Student: How can a nanobody grip a surface that mixes charged and oily side chains, when burying a charge means replacing the water around it?

Tutor: It needs polar partners and nonpolar surfaces, each suitably placed. Our target is a TfoX/Sxy family protein from Alphaproteobacteria. All structures and binding outcomes here are computational estimates, and none has been measured.

Student: The target sequence is: MTRIRDLLNLGPVMENRLAEVDITTAEQLARVGVVEAYARLKFAFGAAITLNALYAMEAAIEGLDWRELPDERKRELREAASATSLAGATTARSEPKA

The starting nanobody is: QVQLVESGGGSVQAGGSLRLSCVASGDTSSISWMGWFRQAPGKEREGVAALNTRTGSTYYADSVKGRFTVSLDNAKNTVYLQMNSLKPEDTALYYCAALAVEPDPDGGLISSHYWGQGTQVTVSA

Predicted complex (target, then binder):
């Protein structure tokens, strides 16, 4: 529905990278969650992916410029990303329950 | 589920070569990326090389570019890491890893990260 490149903070480069890890739409990104998306990107692209990408994706989902993301939110994202990448066998959920 | 089994580790002198192998078994059709990570004592685990199983695209850490080559034999579901011109700083436990993405019956995507047990590579001066 909504292309990744149409989101704020994200452009064609990030769209191509996300597509290589099976995320092609904004709806998929939101469903996968930005923490798991970051873990996939880090797996595939290593040091080219920084925490700014994590912040940019979360802000994009919320409709914010990534520089407007509160520091508390950034900390929560960093902690979640650290826990997920250490698991080694984490299964990402498609979506929480309503 | 996917199982990953590494082999090929060992000890070599600086300047030598080793070839690591990683055989994937189980539901391997869902694997979208395979790669190699390493961890030396007292250091963080780092990505060494990764390969997109659908496109053949590769990524290498700057520290190994030109010396290491990742490749895939699709028929055998085996990813290789050819390590040439080895240096003592390449000494580490090397892990095979895989990223799998499967359709969720409820319409989402499930991603799973798989790791092998690791194979030791030791490079002596």
């Amino acid at each position: 529905m909504t292309r990744i490149r149409d989101l704020l903070n994200l452009g064609p480069v990030m769209e191509n990278r996300l597509a290589e890890v099976d995320i092609t739409t904004a709806e998929q990104l939101a469903r996968v969650g930005v923490v798991e998306a970051y873990a996939r990107l880090k797996f595939a692209f290593g040091a080219a992916i920084t925490l700014n990408a994590l912040y940019a994706m979360e802000a994009a989902i919320e409709g914010l410029d990534w520089r407007e993301l509160p520091d508390e939110r950034k900390r929560e994202l960093r902690e979640a990303a650290s826990a997920t990448s250490l698991a080694g066998a984490t299964t990402a959920r498609s979506e929480p329950k309503a | 589920q996917v199982q990953l089994v590494e082999s090929g580790g060992g000890s070599v002198q600086a300047g030598g070569s080793l070839r690591l192998s990683c055989v994937a078994s189980g539901d391997t059709s869902s694997i979208s990326w395979m790669g190699w990570f390493r961890q030396a004592p007292g250091k963080e685990r780092e990505g060494v090389a990764a390969l997109n199983t659908r496109t053949g695209s590769t990524y290498y850490a700057d520290s190994v570019k030109g010396r290491f080559t990742v490749s895939l034999d699709n028929a055998k579901n085996t990813v290789y890491l050819q390590m040439n011109s080895l240096k003592p700083e390449d000494t580490a436990l090397y892990y095979c890893a895989a990223l799998a993405v499967e359709p969720d019956p409820d319409g989402g995507l499930i991603s799973s990260h798989y790791w092998g047990q690791g194979t030791q590579v030791t490079v002596s001066a």

Numbering is sequential along each chain, without an antibody scheme. What does the binder edit p.Ala98Gly do to binding?

Tutor: It leaves predicted binding about as is. The starting design has no reliable placement, and Gly98 in CDR3 only grazes target Phe43. The starting design remains the current lead.

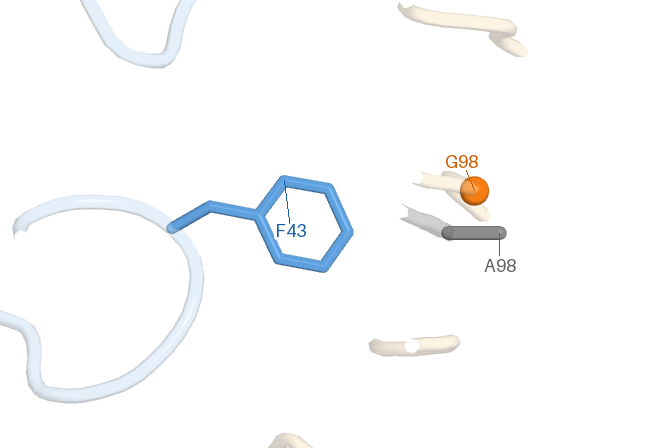
Edit p.Ala98Gly near target Phe43, with old side chains gray, new ones orange and target residues blue. Only one of the repeated predictions is pictured each time, with dashes for its possible hydrogen bonds; some don't hold up in repeat predictions, and the text doesn't count them.

Student: With p.Val101Ile + p.Leu109Ser, does the binder hold on any differently?

Tutor: Yes, it is predicted to hold far better. CDR3 now has a defined position: Ile101 rests against target Val21, Asp22 and Arg40, while Ser109 hydrogen-bonds to Arg40 through backbone and side chain. Arginine suits both, having a hydrocarbon stem and a polar tip, though neither edit can take sole credit. This becomes the current lead.

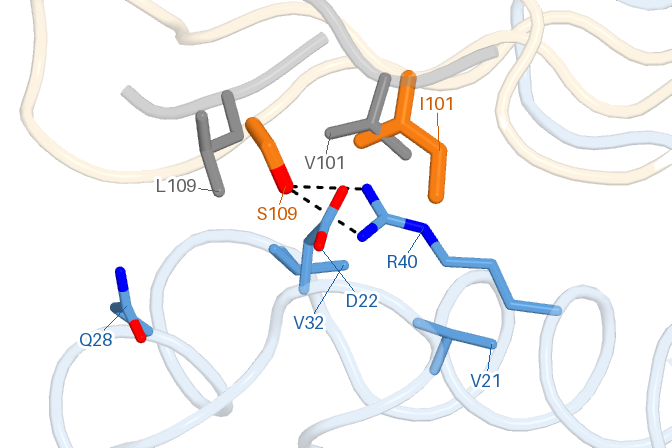
Edits p.Val101Ile + p.Leu109Ser with target Val21, Asp22 and Arg40.

Student: What is the impact of p.Trp33His on binding strength?

Tutor: Predicted strength is essentially unaffected. In CDR1, Trp33 hydrogen-bonds to the backbone of target Glu20 and touches Glu20, Val21, Phe43 and Ala44. Histidine loses the bond and Val21, but the pose shifts and binder Asn52 bonds to Glu20, perhaps compensating. Trp33 stays.

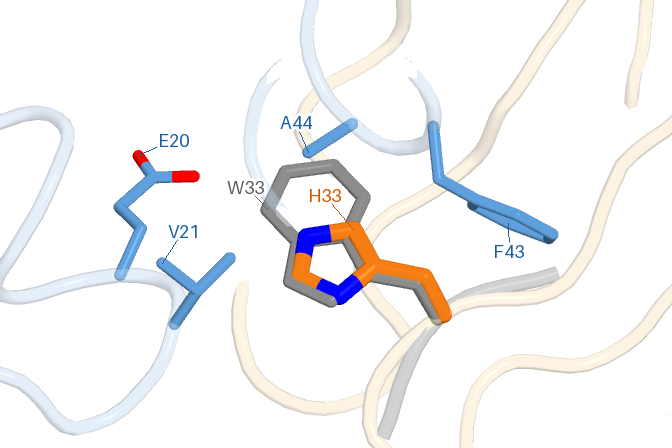
Edit p.Trp33His with target Glu20, Val21, Phe43 and Ala44.

Student: How does p.Ala97Val change binding?

Tutor: It sharply erodes predicted binding. Either residue at this CDR3 position meets target Phe43, and binder Asn52 even gains a bond to Glu20. The contacts don't explain the loss, though valine may be too bulky here.

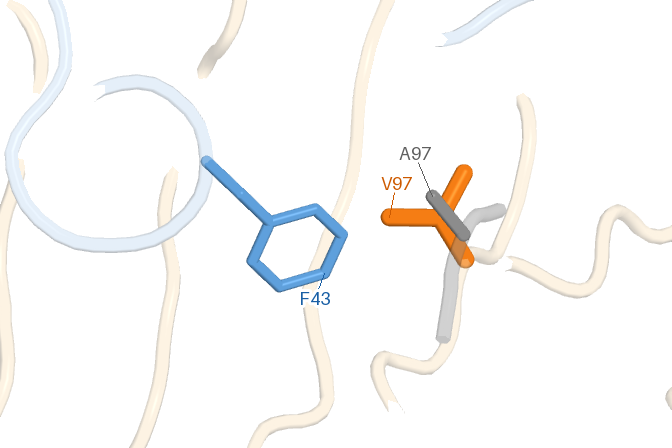
Edit p.Ala97Val beside target Phe43.

Student: If we swap in p.His113Val, does the hold change?

Tutor: Yes, it holds better in the model. His113 in CDR3 hydrogen-bonds to target Glu36 and Ala92 and touches Ala39; valine trades those for nonpolar contact with Phe43. The pose shifts, bringing binder Trp33 against target Phe45 and binder Asn52 into bonds with Glu20, although binder Ser111 loses its bond to Arg40. The gain may reflect this whole reseating, and the design becomes the current lead.

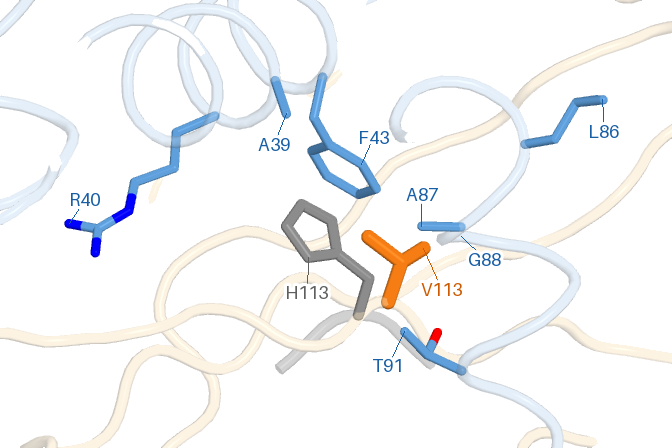
Edit p.His113Val with target Ala39, Arg40, Phe43 and Leu86.

Student: What happens to binding strength with p.Ser57Gly?

Tutor: Predicted strength decreases. Ser57 in CDR2 hydrogen-bonds to target Glu20, whereas glycine makes no lasting contact. The pose moves, and binder Asn52 and Thr55 also lose bonds to Glu20, suggesting that these polar groups work together around the acid.

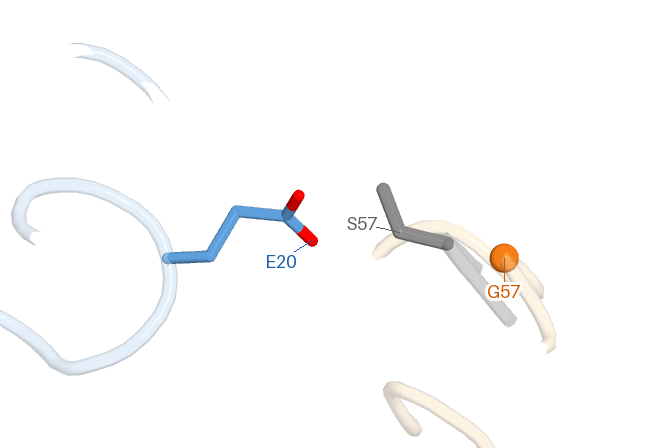
Edit p.Ser57Gly beside target Glu20.

Student: How does p.Trp33Gln affect binding?

Tutor: It greatly erodes modelled binding. Glutamine keeps the bond to target Glu20's backbone, but of tryptophan's packing against Glu20, Phe43, Ala44 and Phe45, only Phe43 remains. The hydrogen bond alone seems insufficient.

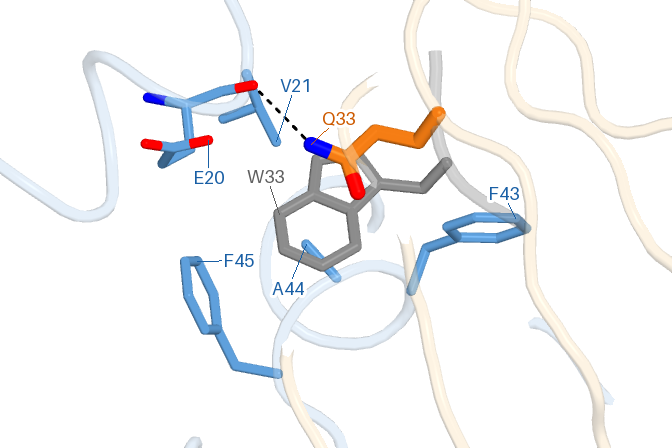
Edit p.Trp33Gln with target Glu20, Phe43, Ala44 and Phe45.

Student: Does p.Tyr114Phe hold on any differently?

Tutor: Not really; the prediction is much as before. Neither ring at this CDR3 position keeps in contact with the target, so the hydroxyl probably matters little. Tyr114 stays.

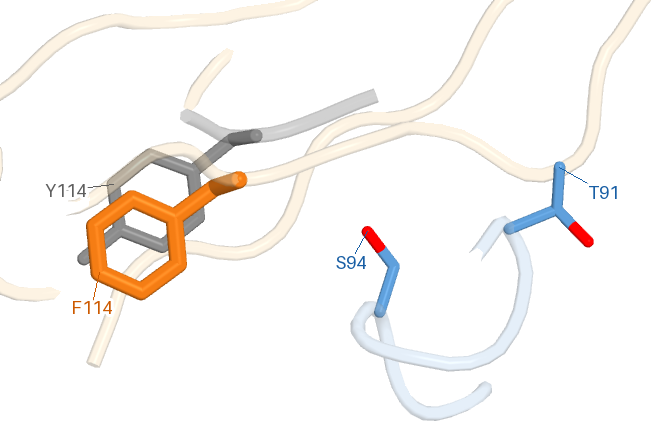
Edit p.Tyr114Phe with target Thr91 and Ser94.

Student: What is the impact of p.Leu99Ile?

Tutor: Computed binding strength falls steeply. Leu99 in CDR3 lies against target Arg40 and Phe43, while isoleucine reaches only Phe43. Binder Asn52, Thr55 and Ser57 also lose bonds to Glu20. Branching nearer the backbone may upset the wider fit.

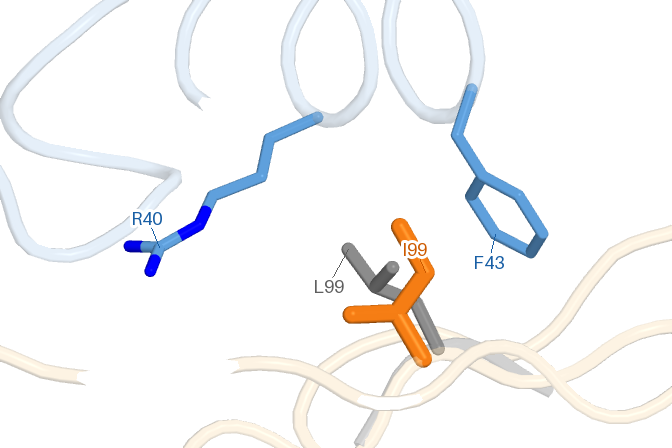
Edit p.Leu99Ile with target Arg40 and Phe43.

Student: How does p.Trp33Leu + p.Ile101Val change binding?

Tutor: It badly erodes predicted binding. Leu33 keeps target Phe43 and Ala44 but loses Glu20 and Phe45; Val101 keeps Arg40 but loses Val21 and Asp22. Binder Tyr59 gives up its bond to target Phe45 and gains one to Glu20. Both smaller side chains cover less, and their effects can't be separated.

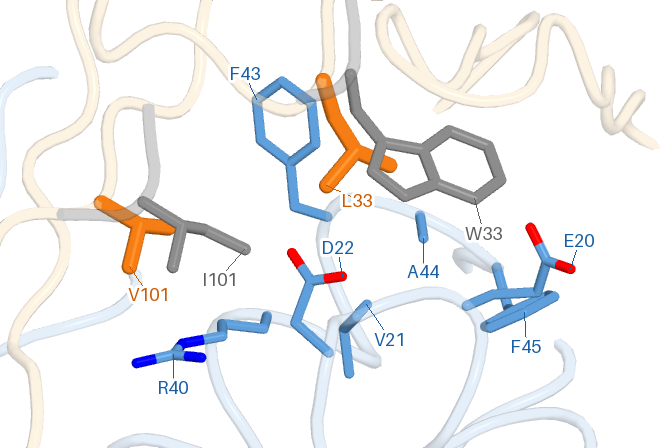
Edits p.Trp33Leu + p.Ile101Val with target Glu20, Val21, Asp22, Arg40, Phe43 and Phe45.

Student: If we swap in p.Ser109Trp, is the hold different?

Tutor: Yes, it is expected to lose much of its hold. Serine's bonds to target Arg40 give way to tryptophan's contact with Val32, and the pose shifts. A small polar residue apparently suits this spot better than a bulky one.

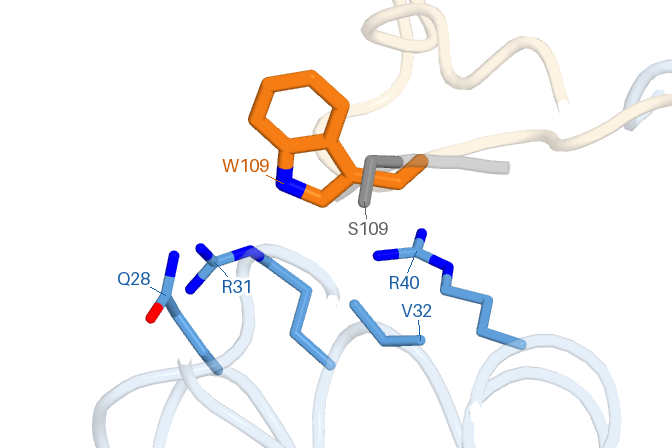
Edit p.Ser109Trp with target Val32 and Arg40.

Student: What does p.Tyr59Leu do to binding strength?

Tutor: Predicted strength drops substantially. Tyr59 in CDR2 hydrogen-bonds to the backbone of target Phe45 and touches Phe45 and Ala48. Leucine, lacking the hydroxyl and the reach, retains only the Phe45 packing. Binder Asn52, Thr55 and Ser57 lose bonds to Glu20 too, so tyrosine may steady that loop.

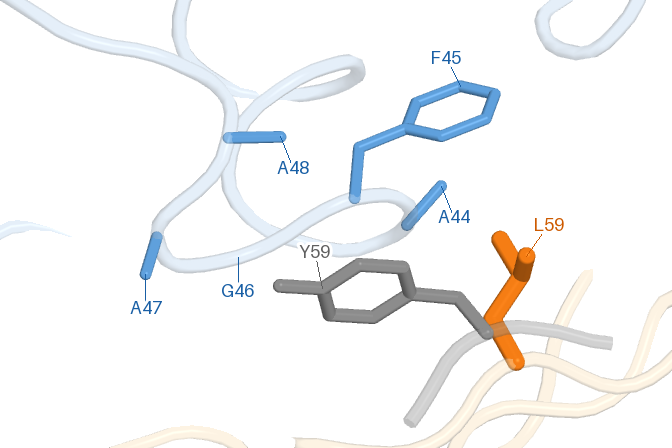
Edit p.Tyr59Leu with target Phe45, Gly46 and Ala48.

Student: How does p.Trp33Asn change binding?

Tutor: It severely erodes computed binding. Asparagine touches only target Phe43, losing the Glu20 bond and tryptophan's other packing. Since only histidine has proved a tolerable substitute, albeit in an earlier lead, a flat aromatic ring seems important.

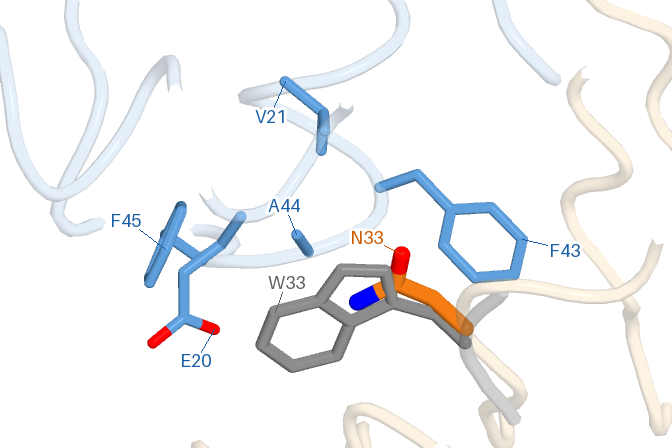
Edit p.Trp33Asn with target Glu20, Phe43, Ala44 and Phe45.

Student: Does p.Tyr59Ile + p.Leu99Ile alter the hold?

Tutor: Yes, the predicted hold is far weaker, and the binder can't be placed reliably. The edits remove the tyrosine that bonds to target Phe45 and the leucine between Arg40 and Phe43. Ile99 is already costly alone, so Ile59's share is unclear.

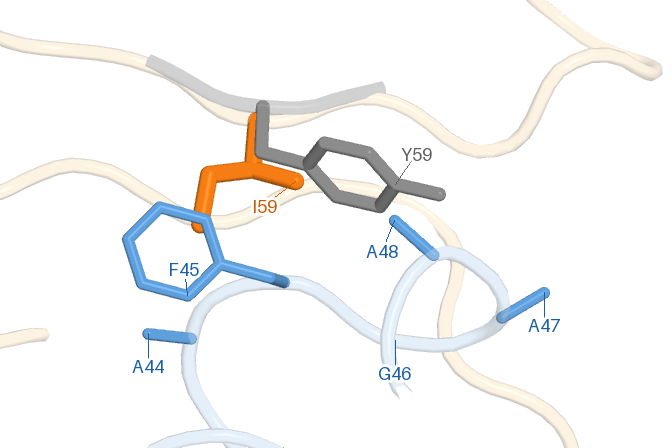
Edit p.Tyr59Ile, overlaid on the earlier design's pose, with target Phe45, Gly46 and Ala48.

Student: What is the impact of p.Val113Leu?

Tutor: Modelled binding strength decreases. Leucine keeps valine's contact with target Phe43 and adds Leu86, while binder Trp33 gains Val21. These additions don't explain the decline; valine's compact shape may simply fit better.

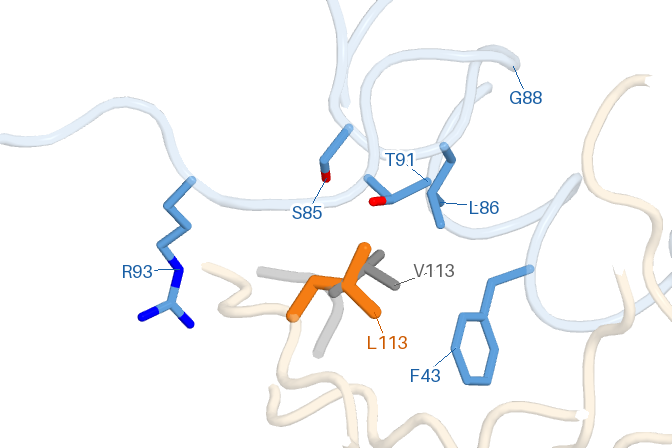
Edit p.Val113Leu with target Phe43 and Leu86.

Student: How does p.Gly107Tyr affect binding?

Tutor: It boosts predicted binding. Gly107 in CDR3 only brushes target Arg31, and tyrosine just skims Arg31 and Val32. However, binder Pro105 gains a backbone hydrogen bond to Arg31, so replacing flexible glycine may settle the loop. This becomes the current lead.

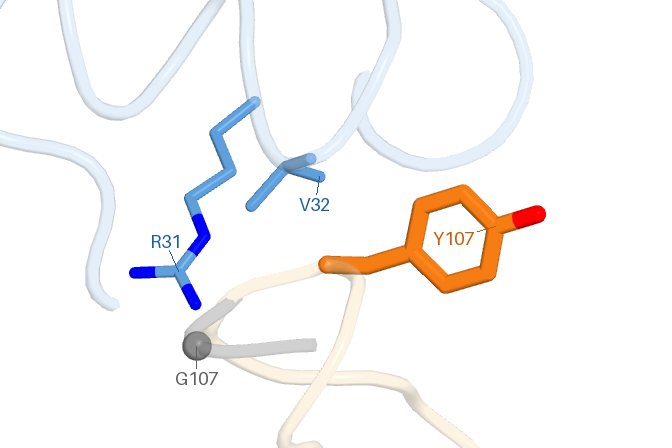
Edit p.Gly107Tyr with target Arg31 and Val32, the old binder overlaid on the new pose.

Student: If we swap in p.Asp106Glu, does the hold change?

Tutor: Not really; it is predicted to be about the same. Either acid bonds to target Arg31 through the CDR3 backbone, which probably makes side-chain length unimportant. Asp106 stays.

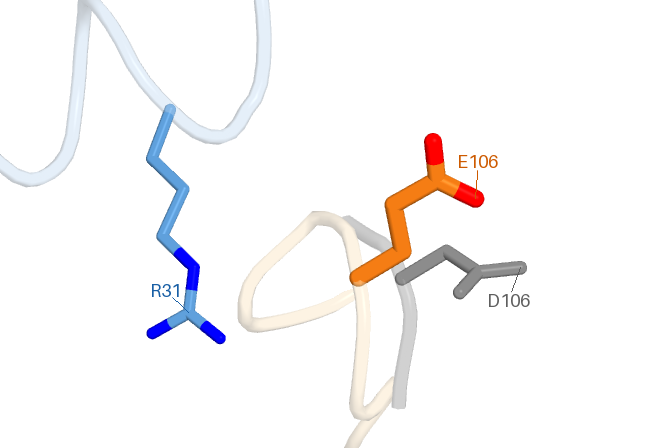
Edit p.Asp106Glu beside target Arg31.

Student: What does p.Leu99Lys + p.Ser111Leu do to binding strength?

Tutor: Predicted strength decreases greatly, leaving no dependable pose. Leu99 lies against target Arg40 and Phe43, where lysine would bring an unwelcome positive charge. Ser111 in CDR3 touches Arg40 and bonds to Glu36 through backbone and side chain, but leucine has no hydroxyl to offer. Either edit could be responsible.

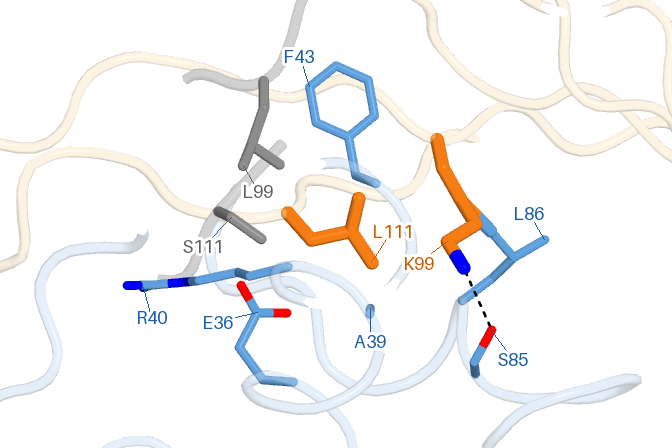
Edits p.Leu99Lys + p.Ser111Leu with target Glu36, Arg40 and Phe43.

Student: Which design is best overall?

Tutor: The one carrying p.Val101Ile + p.Gly107Tyr + p.Leu109Ser + p.His113Val, with a confidently modelled interface and far better predicted binding than the start.

Its sequence is: QVQLVESGGGSVQAGGSLRLSCVASGDTSSISWMGWFRQAPGKEREGVAALNTRTGSTYYADSVKGRFTVSLDNAKNTVYLQMNSLKPEDTALYYCAALAIEPDPDYGSISSVYWGQGTQVTVSA

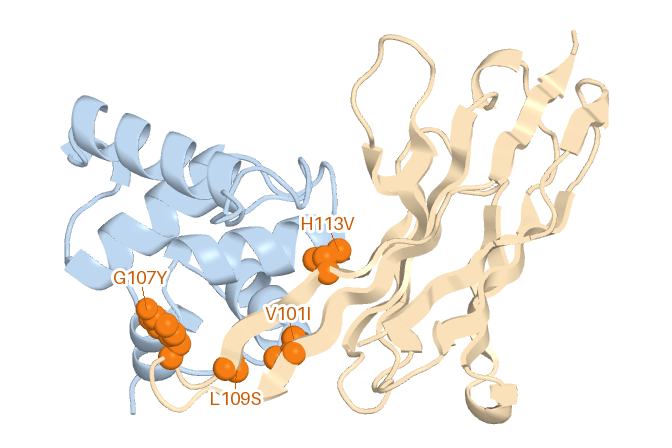
The final complex, with the target pale blue, the binder pale orange and side chains differing from the start as orange spheres.

Student: So what does this target want from a binder?

Tutor: The predictions favor a closely fitted nonpolar surface around target Phe43: aromatic Trp33, small Ala97, Leu99 and compact Val113, with Ile101 reaching toward target Val21 and Arg40. Framework Phe37 and Trp115 meet target Leu86, though no edit tests them.

Around that core, they favor hydrogen-bonding partners: binder Asn52, Thr55 and Ser57 for target Glu20, Tyr59 for the Phe45 backbone, Ser109 for Arg40 and Ser111 for Glu36. Binder Arg54 forms an untested salt bridge with target Asp22, and Tyr107 may help the CDR3 backbone meet target Arg31.

They disfavor losing the ring at binder position 33, enlarging 97, 109 or 113, moving the branch at 99, and removing the hydroxyl-bearing side chains at 57 and 59.